Student: The nanobody covers a patch of strands, loops and a short stretch of helix on an MmcQ/YjbR family DNA-binding protein from Saccharibacillus.

Target sequence: MTDEWIRETCLELPGTEAFLKEEWGSLLYRIGGKYFAMRGTDNEGRQILTLKCDPRLAEEYRERYAQIVPGYYSNKSHWNSVLLEQGGLEPEFLRGMIRHSYELVRGGLTKKLRDELPPLPETS

Starting nanobody: QVQLQESGGGLVQPGGSLRLSCAASGDIFDFVGSGWYRQSPGKQRELVATITFFGAANHVYSVKGRFTISRENAKNAWYLQMNSLKPEDTGVYYCHAEDFDGRQSWGQGTQVTVSS

The predicted pose of the binder on its target:
């Protein structure tokens, strides 16, 4: 997957804003001011996409896929990082991960903000 | 509310070293990015260095090779190792953090003075 594909996939989700965080060298995708996808590098210089994930599913993905590693986790939230240079993930699987992260973050917005957004399209 | 507290500032001779620490306490959020800023007399606050939770560090050109930012995620703490200090590094150093919701927090600052 290319950076252009990632950008297009994120921006297809209603209300998404791309934001360049120059201080971090990262491209962030956010809804309602909250981040759901972070494109950047890790401490080893590896190219990563970091996505929020349901805690149980996040652990399952890390066990099943070598490309999916711990991103950030706490009692409040879990984020996995996808190693983009390694390859081997189906594009539609990564699209599902991006949508999953978006849905979790969208669900954390106030009801007023969610109701003002266009409806989330059904998956194909 | 999260509180950020700097420590490790002081007076040092040119060529010396200091290590700044930032500790988070209180109602701690999930920090995705952390950093250090500084403000010299008569100037605007400027970025010095950042580090993400994932360990990607970025330093501004004027300090690259002399300063090193690091982070201890388990302690919600981050550090600035400052070597080969110059008089132009004099200023108040502020720690800064941002969470995954885009909320920002600032410390109150610690003075660093580099003088003979």
């Amino acid at each position: 997957m290319t950076d252009e594909w990632i950008r297009e996939t994120c921006l297809e989700l209603p209300g998404t804003e791309a934001f360049l965080k120059e201080e971090w060298g990262s491209l962030l995708y956010r809804i309602g001011g909250k981040y759901f996808a972070m494109r950047g590098t890790d401490n080893e210089g590896r190219q990563i996409l970091t996505l929020k994930c349901d805690p149980r599913l996040a652990e399952e993905y890390r066990e099943r896929y070598a490309q999916i590693v711990p991103g950030y986790y706490s009692n409040k939230s879990h984020w996995n990082s996808v190693l983009l240079e390694q390859g081997g993930l189906e594009p539609e699987f990564l699209r599902g991960m991006i949508r999953h992260s978006y849905e979790l973050v969208r669900g954390g917005l106030t009801k007023k903000l969610r109701d003002e957004l266009p409806p989330l399209p059904e998956t194909s | 509310q999260v509180q950020l507290q700097e420590s490790g500032g002081g007076l040092v001779q040119p060529g010396g070293s200091l290590r700044l620490s930032c500790a988070a306490s209180g109602d701690i959020f999930d920090f995705v990015g952390s950093g250090w800023y500084r403000q010299s007399p008569g100037k605007q606050r400027e970025l010095v260095a950042t580090i993400t939770f994932f360990g990607a560090a970025n330093h501004v050109y004027s300090v690259k090779g002399r300063f090193t930012i690091s982070r201890e995620n388990a302690k919600n703490a981050w550090y600035l190792q400052m070597n080969s200090l110059k008089p132009e590094d004099t200023g108040v150093y502020y720690c800064h953090a941002e969470d995954f919701d885009g909320r920002q927090s600032w410390g109150q600052g610690t003075q660093v003075t580099v003088s003979s």

How should I read the variants?

Tutor: Every structure and outcome here is computed, and none comes from an experiment. Each variant is compared with the best design so far, the reference. Numbering runs sequentially along each chain, with no antibody scheme.

Student: Binder V32 rests on target W24 and M38, N58 hydrogen-bonds to W24's backbone, and D101 forms a salt bridge with target K34. What does V32F/N58P/D101G do?

Tutor: Predicted affinity falls sharply. F32 keeps the same partners, but P58 and G101 hardly reach the target. Losing the hydrogen bond and salt bridge probably contributes.

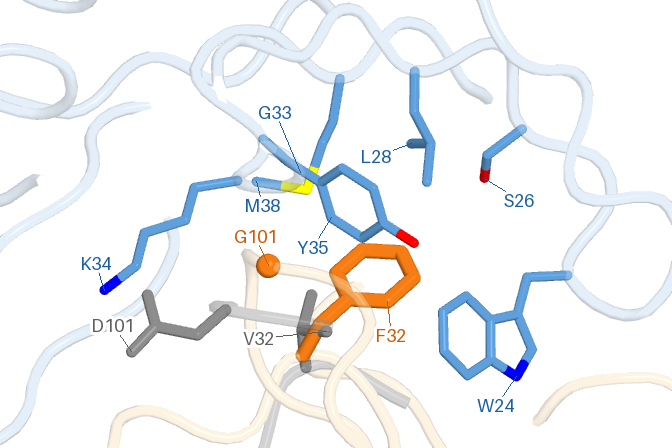
V32F and D101G near target W24, K34 and M38, with old side chains gray, new ones orange and target residues blue. Each close-up shows one of several predicted models, with close polar atoms joined by dashes; the text goes by what most predictions agree on, which may be fewer bonds.

Student: And F53S/F54G/A56G, in CDR2? F53 lies against target G71 and Y72, while A56 makes little contact. F54 touches target M38, D42, I48, T50 and G71 and bonds to N43's backbone.

Tutor: It comes out ahead in the prediction and becomes the reference. S53 still meets Y72, G54 only grazes the surface, and G56 gains a backbone hydrogen bond with target T41. A slimmer, more flexible loop may pair better with the target's backbone, though no change is tested alone.

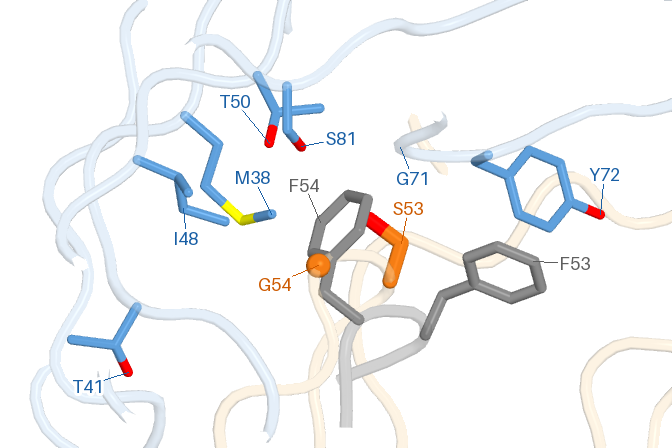
F53S and F54G beside target M38, I48, G71 and Y72.

Student: What about F31N/E98R? F31 just brushes target Y72. E98 forms a salt bridge with target K21, contacts W24 and Y35, and hydrogen-bonds to Y35.

Tutor: Predicted binding is much weaker, with no reliable placement of the nanobody. Arginine would put a positive charge near K21, a plausible source of repulsion.

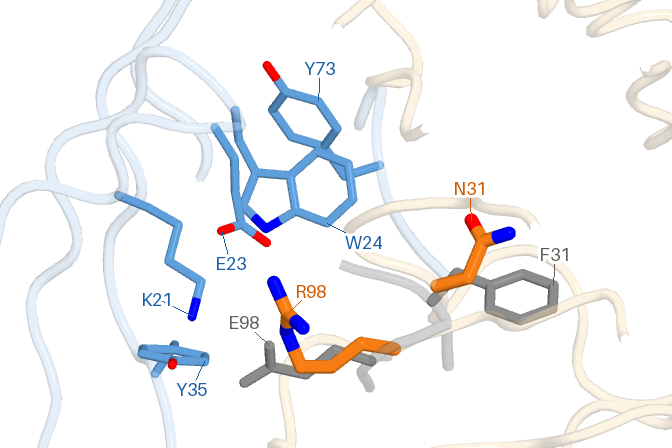
F31N and E98R with target K21, W24, Y35 and Y73.

Student: Binder G33 skims target W24, S53 touches target Y72, and N58 bonds to W24's backbone. How does G33R/S53G/N58V fare?

Tutor: It comes out far behind in the prediction, and the nanobody shifts. R33 lies against W24 and G53 bonds to the backbone of target Y73 and N75, but V58 loses the W24 bond. The new contacts apparently cannot replace the old arrangement.

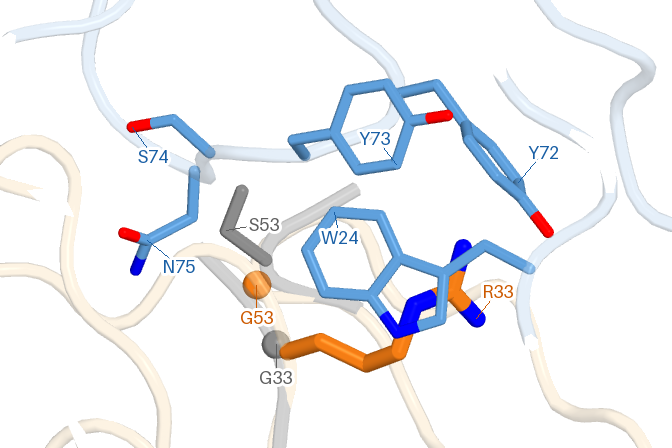
G33R and S53G near target W24, Y73 and N75, with the old binder laid onto the new pose.

Student: Take V32E/G54K/G102T. V32 sits against target W24, Y35 and M38, while both glycines make only glancing contact.

Tutor: This is predicted to diminish binding greatly, and no trustworthy complex emerges. A charge at binder position 32 may be costly among those largely nonpolar neighbours.

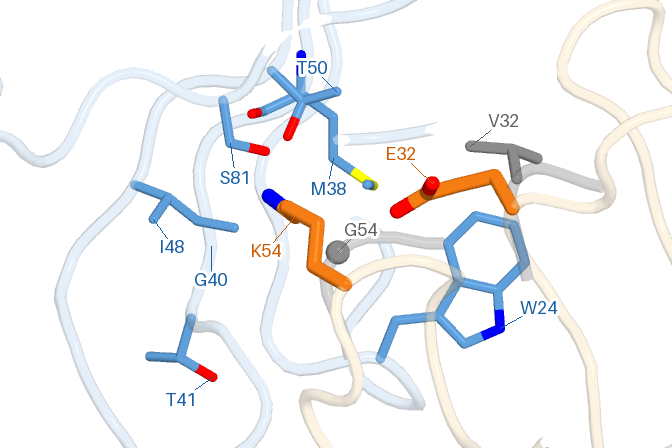
V32E and G54K laid onto the reference pose, near target W24, M38 and I48.

Student: What happens with G33M/S53Q, where the glycine grazes target W24 and the serine meets target Y72?

Tutor: Predicted affinity falls. The nanobody moves, with M33 against target W24 and Y73, and Q53 hydrogen-bonded to target S74. Binder F29 and D30 lose contacts with Y72, perhaps because the added bulk displaces CDR1.

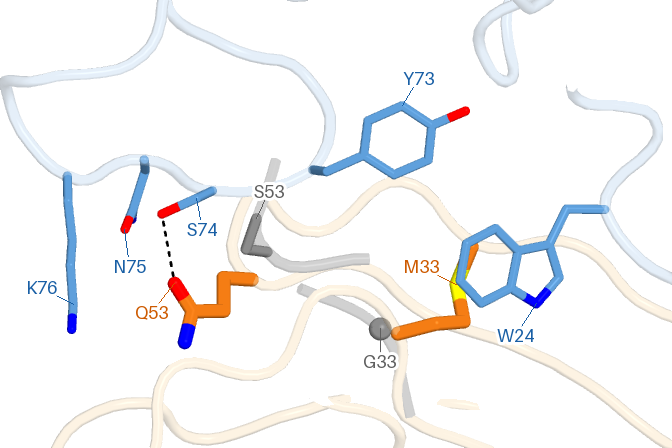
G33M and S53Q near target W24, Y73 and S74, with the old binder laid onto the new pose.

Student: Binder T50 nestles against target E23 and W24 and bonds to E23's backbone, while G54 lies loosely near target I48. What of T50D/G54R?

Tutor: Predicted binding is far weaker, and the binding geometry is uncertain. Aspartate may be repelled by E23, and arginine may suit the nonpolar surface around I48 poorly.

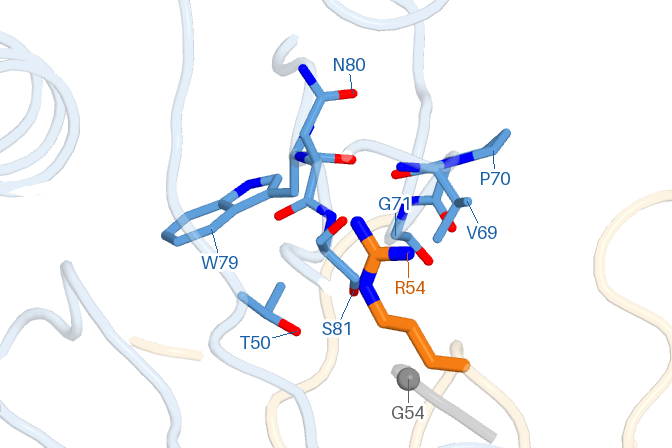
G54R laid onto the reference pose, near target T50, G71 and W79.

Student: And T50P/E98Y, which alters that same threonine and the glutamate paired with target K21?

Tutor: Predicted affinity drops steeply, leaving no dependable pose. Proline lacks threonine's hydroxyl and tyrosine lacks the charge, so two polar anchors probably disappear together.

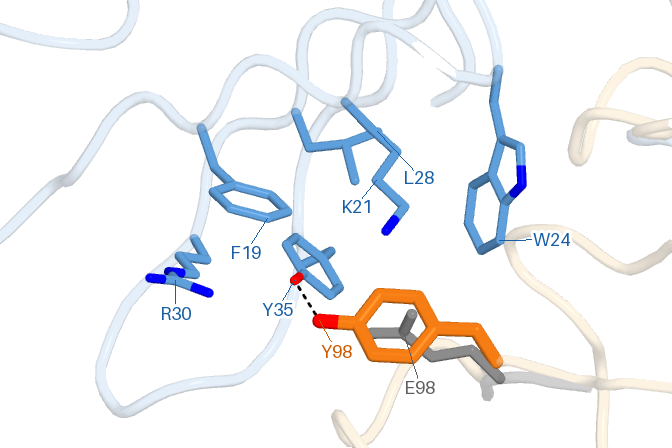
E98Y among target K21, W24 and Y35.

Student: F31 has little contact with target Y72. F100, in CDR3, leans on target W79 and pairs backbones with Y35. How does F31Y/F100L do?

Tutor: It lands far behind in the prediction, without a convincing docking arrangement. Leucine may fit against W79 less well than a flat ring, though F31Y could also matter.

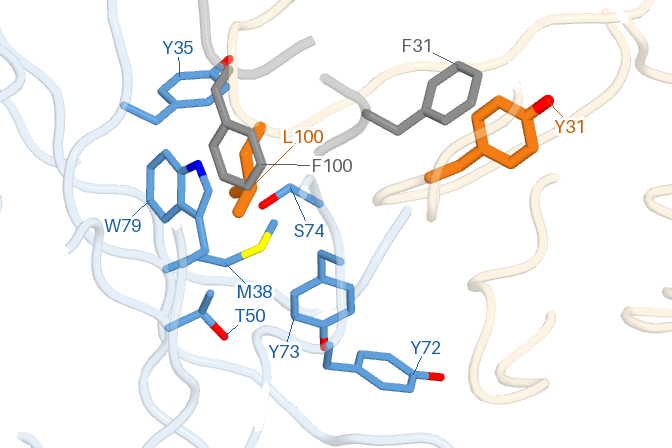
F31Y and F100L with target Y35, Y72 and W79.

Student: What about T50D/G54D/N58G? Binder T50 and N58 bond to the backbone of target E23 and W24 respectively, and G54 lies near target D42.

Tutor: The combination is predicted to diminish binding severely, and its placement is unresolved. It adds negative charges near acidic target residues and removes the asparagine side chain, any of which could hurt.

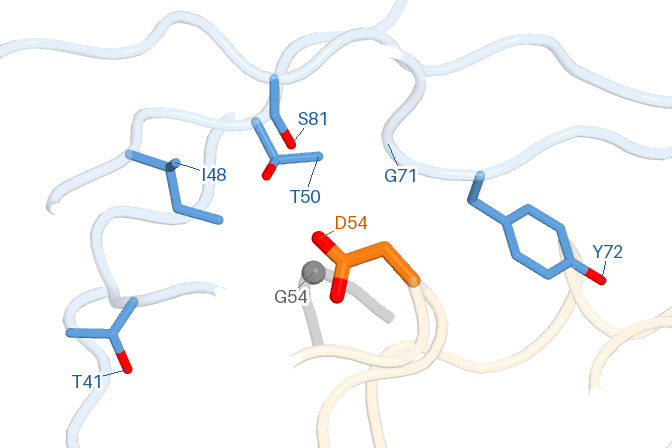
G54D laid onto the reference pose, near target T41, I48 and Y72.

Student: Consider T50W/G56Q/E98W. Binder T50 and E98 both touch target W24, and G56 bonds to target T41's backbone.

Tutor: Predicted binding is much weaker, with no credible pose. Two tryptophans may crowd W24, and W98 cannot form the salt bridge with target K21.

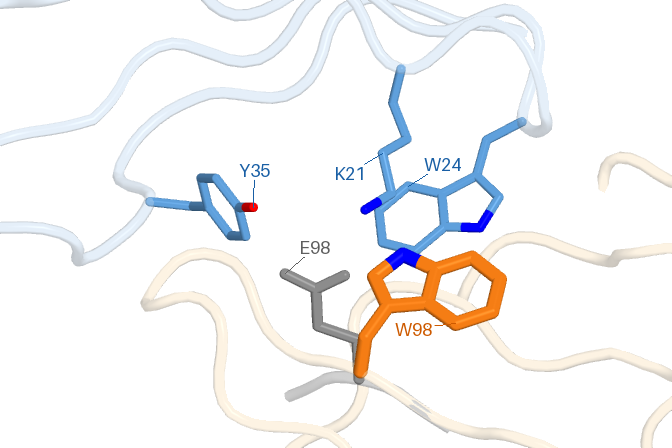
E98W laid onto the reference pose, beside target K21, W24 and Y35.

Student: D30 touches target Y72 and bonds to S74 and S77. V32 contacts target W24, Y35 and M38, and G55 pairs backbones with target N43. What does D30E/V32T/G55S give?

Tutor: A large fall in predicted affinity. With no reliable complex, contacts cannot explain it. These modest changes may disturb sites sensitive to length, polarity or backbone shape.

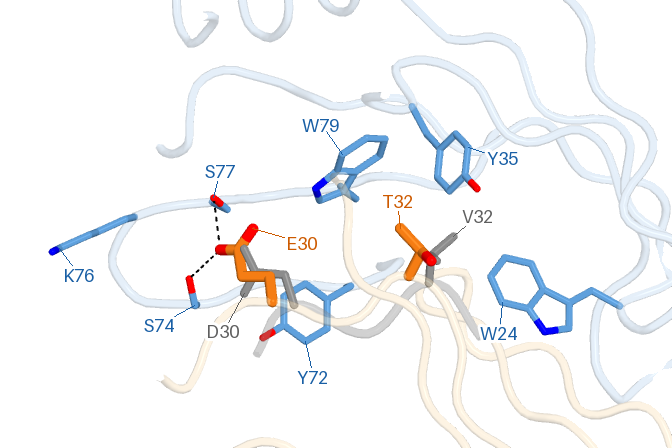
D30E and V32T near target W24, Y72, S74 and S77.

Student: And I28H/E98Y/D101S? I28 rests on target K76, while E98 and D101 pair with target K21 and K34.

Tutor: That variant comes out far behind in the prediction and cannot be placed confidently. Removing both acidic partners of those lysines is a likely cause.

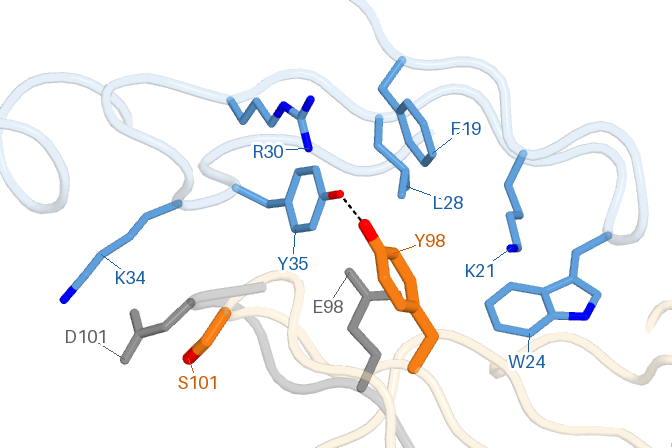
E98Y and D101S near target K21, K34 and Y35.

Student: How about T50K/D101Q/G102L? Binder T50 bonds to target E23, D101 pairs with target K34, and G102 skims target G33 and Y35.

Tutor: Predicted affinity falls a long way, and the pose is unclear. Lysine might seem a match for E23, but it may fit poorly in threonine's place, while glutamine gives up the charge facing K34.

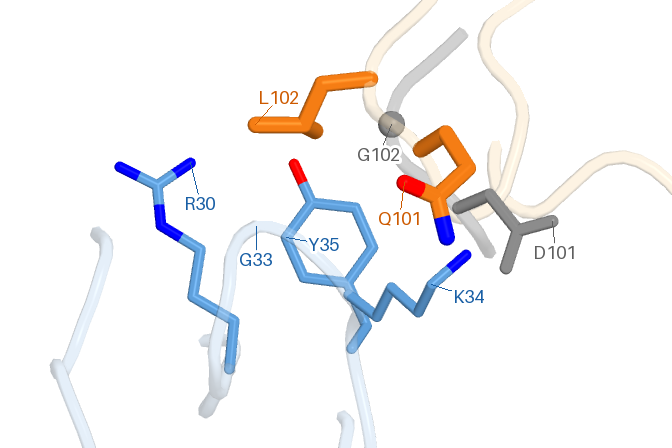
D101Q and G102L laid onto the reference pose, by target G33, K34 and Y35.

Student: Binder G33 sits close to target W24, and F100 engages target Y35 and W79. What follows from G33S/F100Y?

Tutor: Much weaker predicted binding, with no settled pose to explain it. Each change adds a hydroxyl, possibly where there is little room for one.

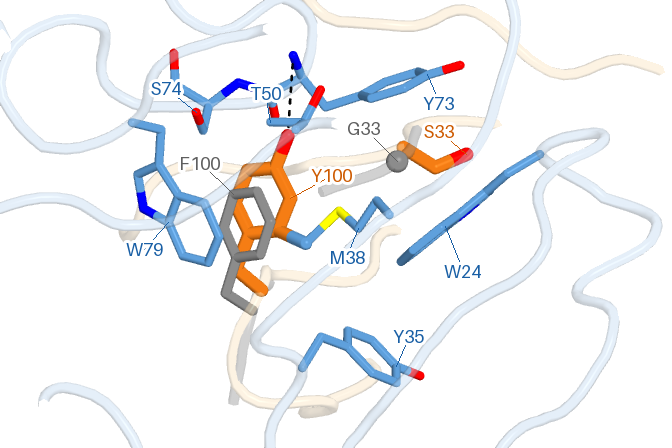
G33S and F100Y with target W24, Y35 and W79.

Student: And F100Y/D101F, changing that same ring by target W79 along with the aspartate paired to target K34?

Tutor: It is predicted to diminish binding greatly. Y100 keeps the backbone bond to target Y35 and touches K34, W79 and V105. F101 still contacts K34, but without a salt bridge. That loss, along with rearranged contacts at binder D30, may outweigh the added packing.

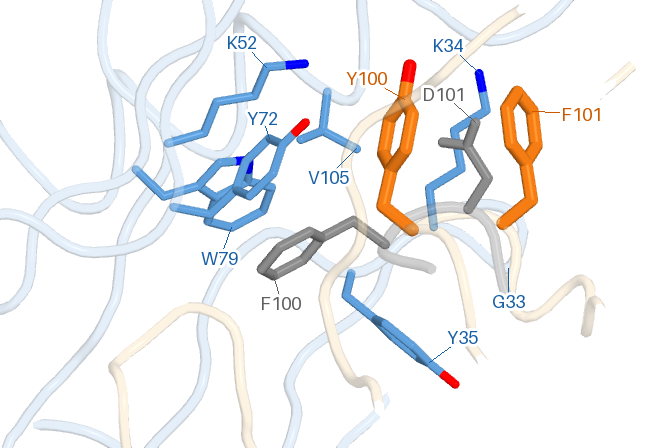
F100Y and D101F beside target K34, Y35, W79 and V105.

Student: I28 contacts target K76, T52 lies against target W24 and M38, and G102 brushes target G33 and Y35. How does I28L/T52S/G102L compare?

Tutor: It comes out far behind in the prediction. L102 now presses on target G33 and Y35, but L28 and S52 make scant contact, and binder E98 loses its hydrogen bond to Y35. Threonine's methyl group may be useful filling beside W24.

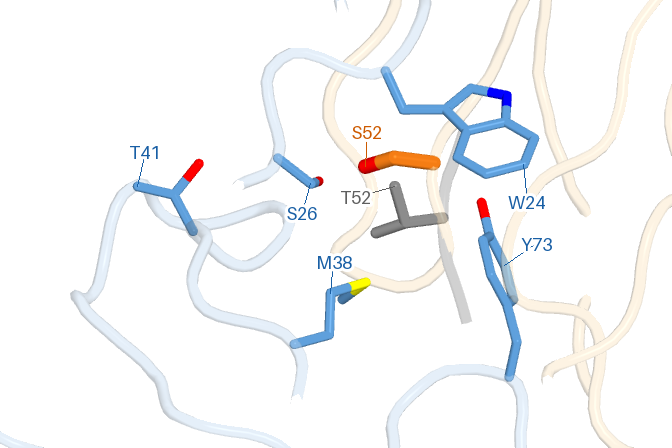
T52S near target W24, S26 and M38.

Student: What about F29S/V32A? F29's backbone bonds to target Y72, and V32 touches target W24, Y35 and M38.

Tutor: Predicted affinity rises, making this the reference. S29 keeps the backbone bond, which needs no ring, and A32 retains contact with W24. Binder D30 gains a hydrogen bond to target W79, while I28 leaves target K76. Smaller side chains may let CDR1 settle better, though the credit cannot be divided.

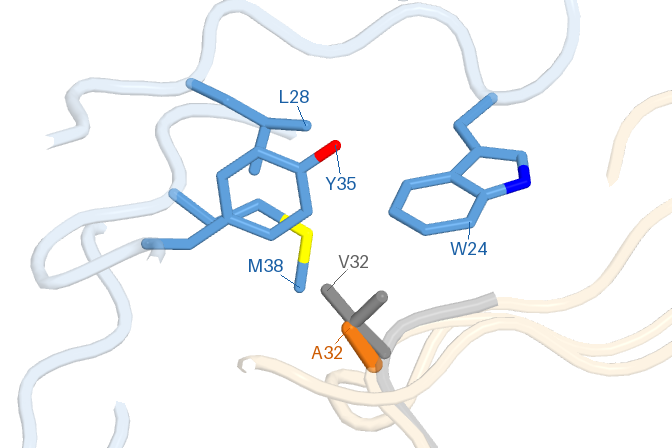
V32A beside target W24, Y35 and M38.

Student: Which design is best overall?

Tutor: The one carrying F29S/V32A/F53S/F54G/A56G. Its predicted binding is far stronger than the starting nanobody's, and its interface is modelled with confidence.

Final sequence: QVQLQESGGGLVQPGGSLRLSCAASGDISDFAGSGWYRQSPGKQRELVATITSGGGANHVYSVKGRFTISRENAKNAWYLQMNSLKPEDTGVYYCHAEDFDGRQSWGQGTQVTVSS

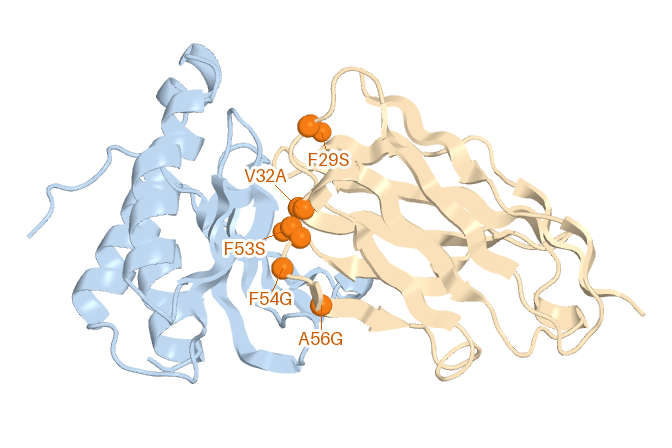
The whole final complex, with the target pale blue, the binder pale orange and side chains that differ from the start as orange spheres.

Student: So what does this target want from a binder?

Tutor: The predictions favor surrounding target W24 with compact side chains: binder A32, T50 and T52, with T50 and N58 also bonding to the target's backbone. In CDR3 they favor acidic E98 and D101 facing target K21 and K34, and phenylalanine at 100 against target Y35, M38 and W79. In CDR1, a small S29 supplies a backbone bond while D30 bonds to target S77 and W79. Glycines at binder positions 54 to 56 appear to help CDR2 pair with the backbone of target T41 and N43.

Because the changes come in groups, the warnings are inferences: avoid charge at binder positions 32, 50 and 54, enlarging G33, replacing F100, or giving up either salt bridge. Here the predictions favor trimming bulk from CDR1 and CDR2 while preserving the polar anchors.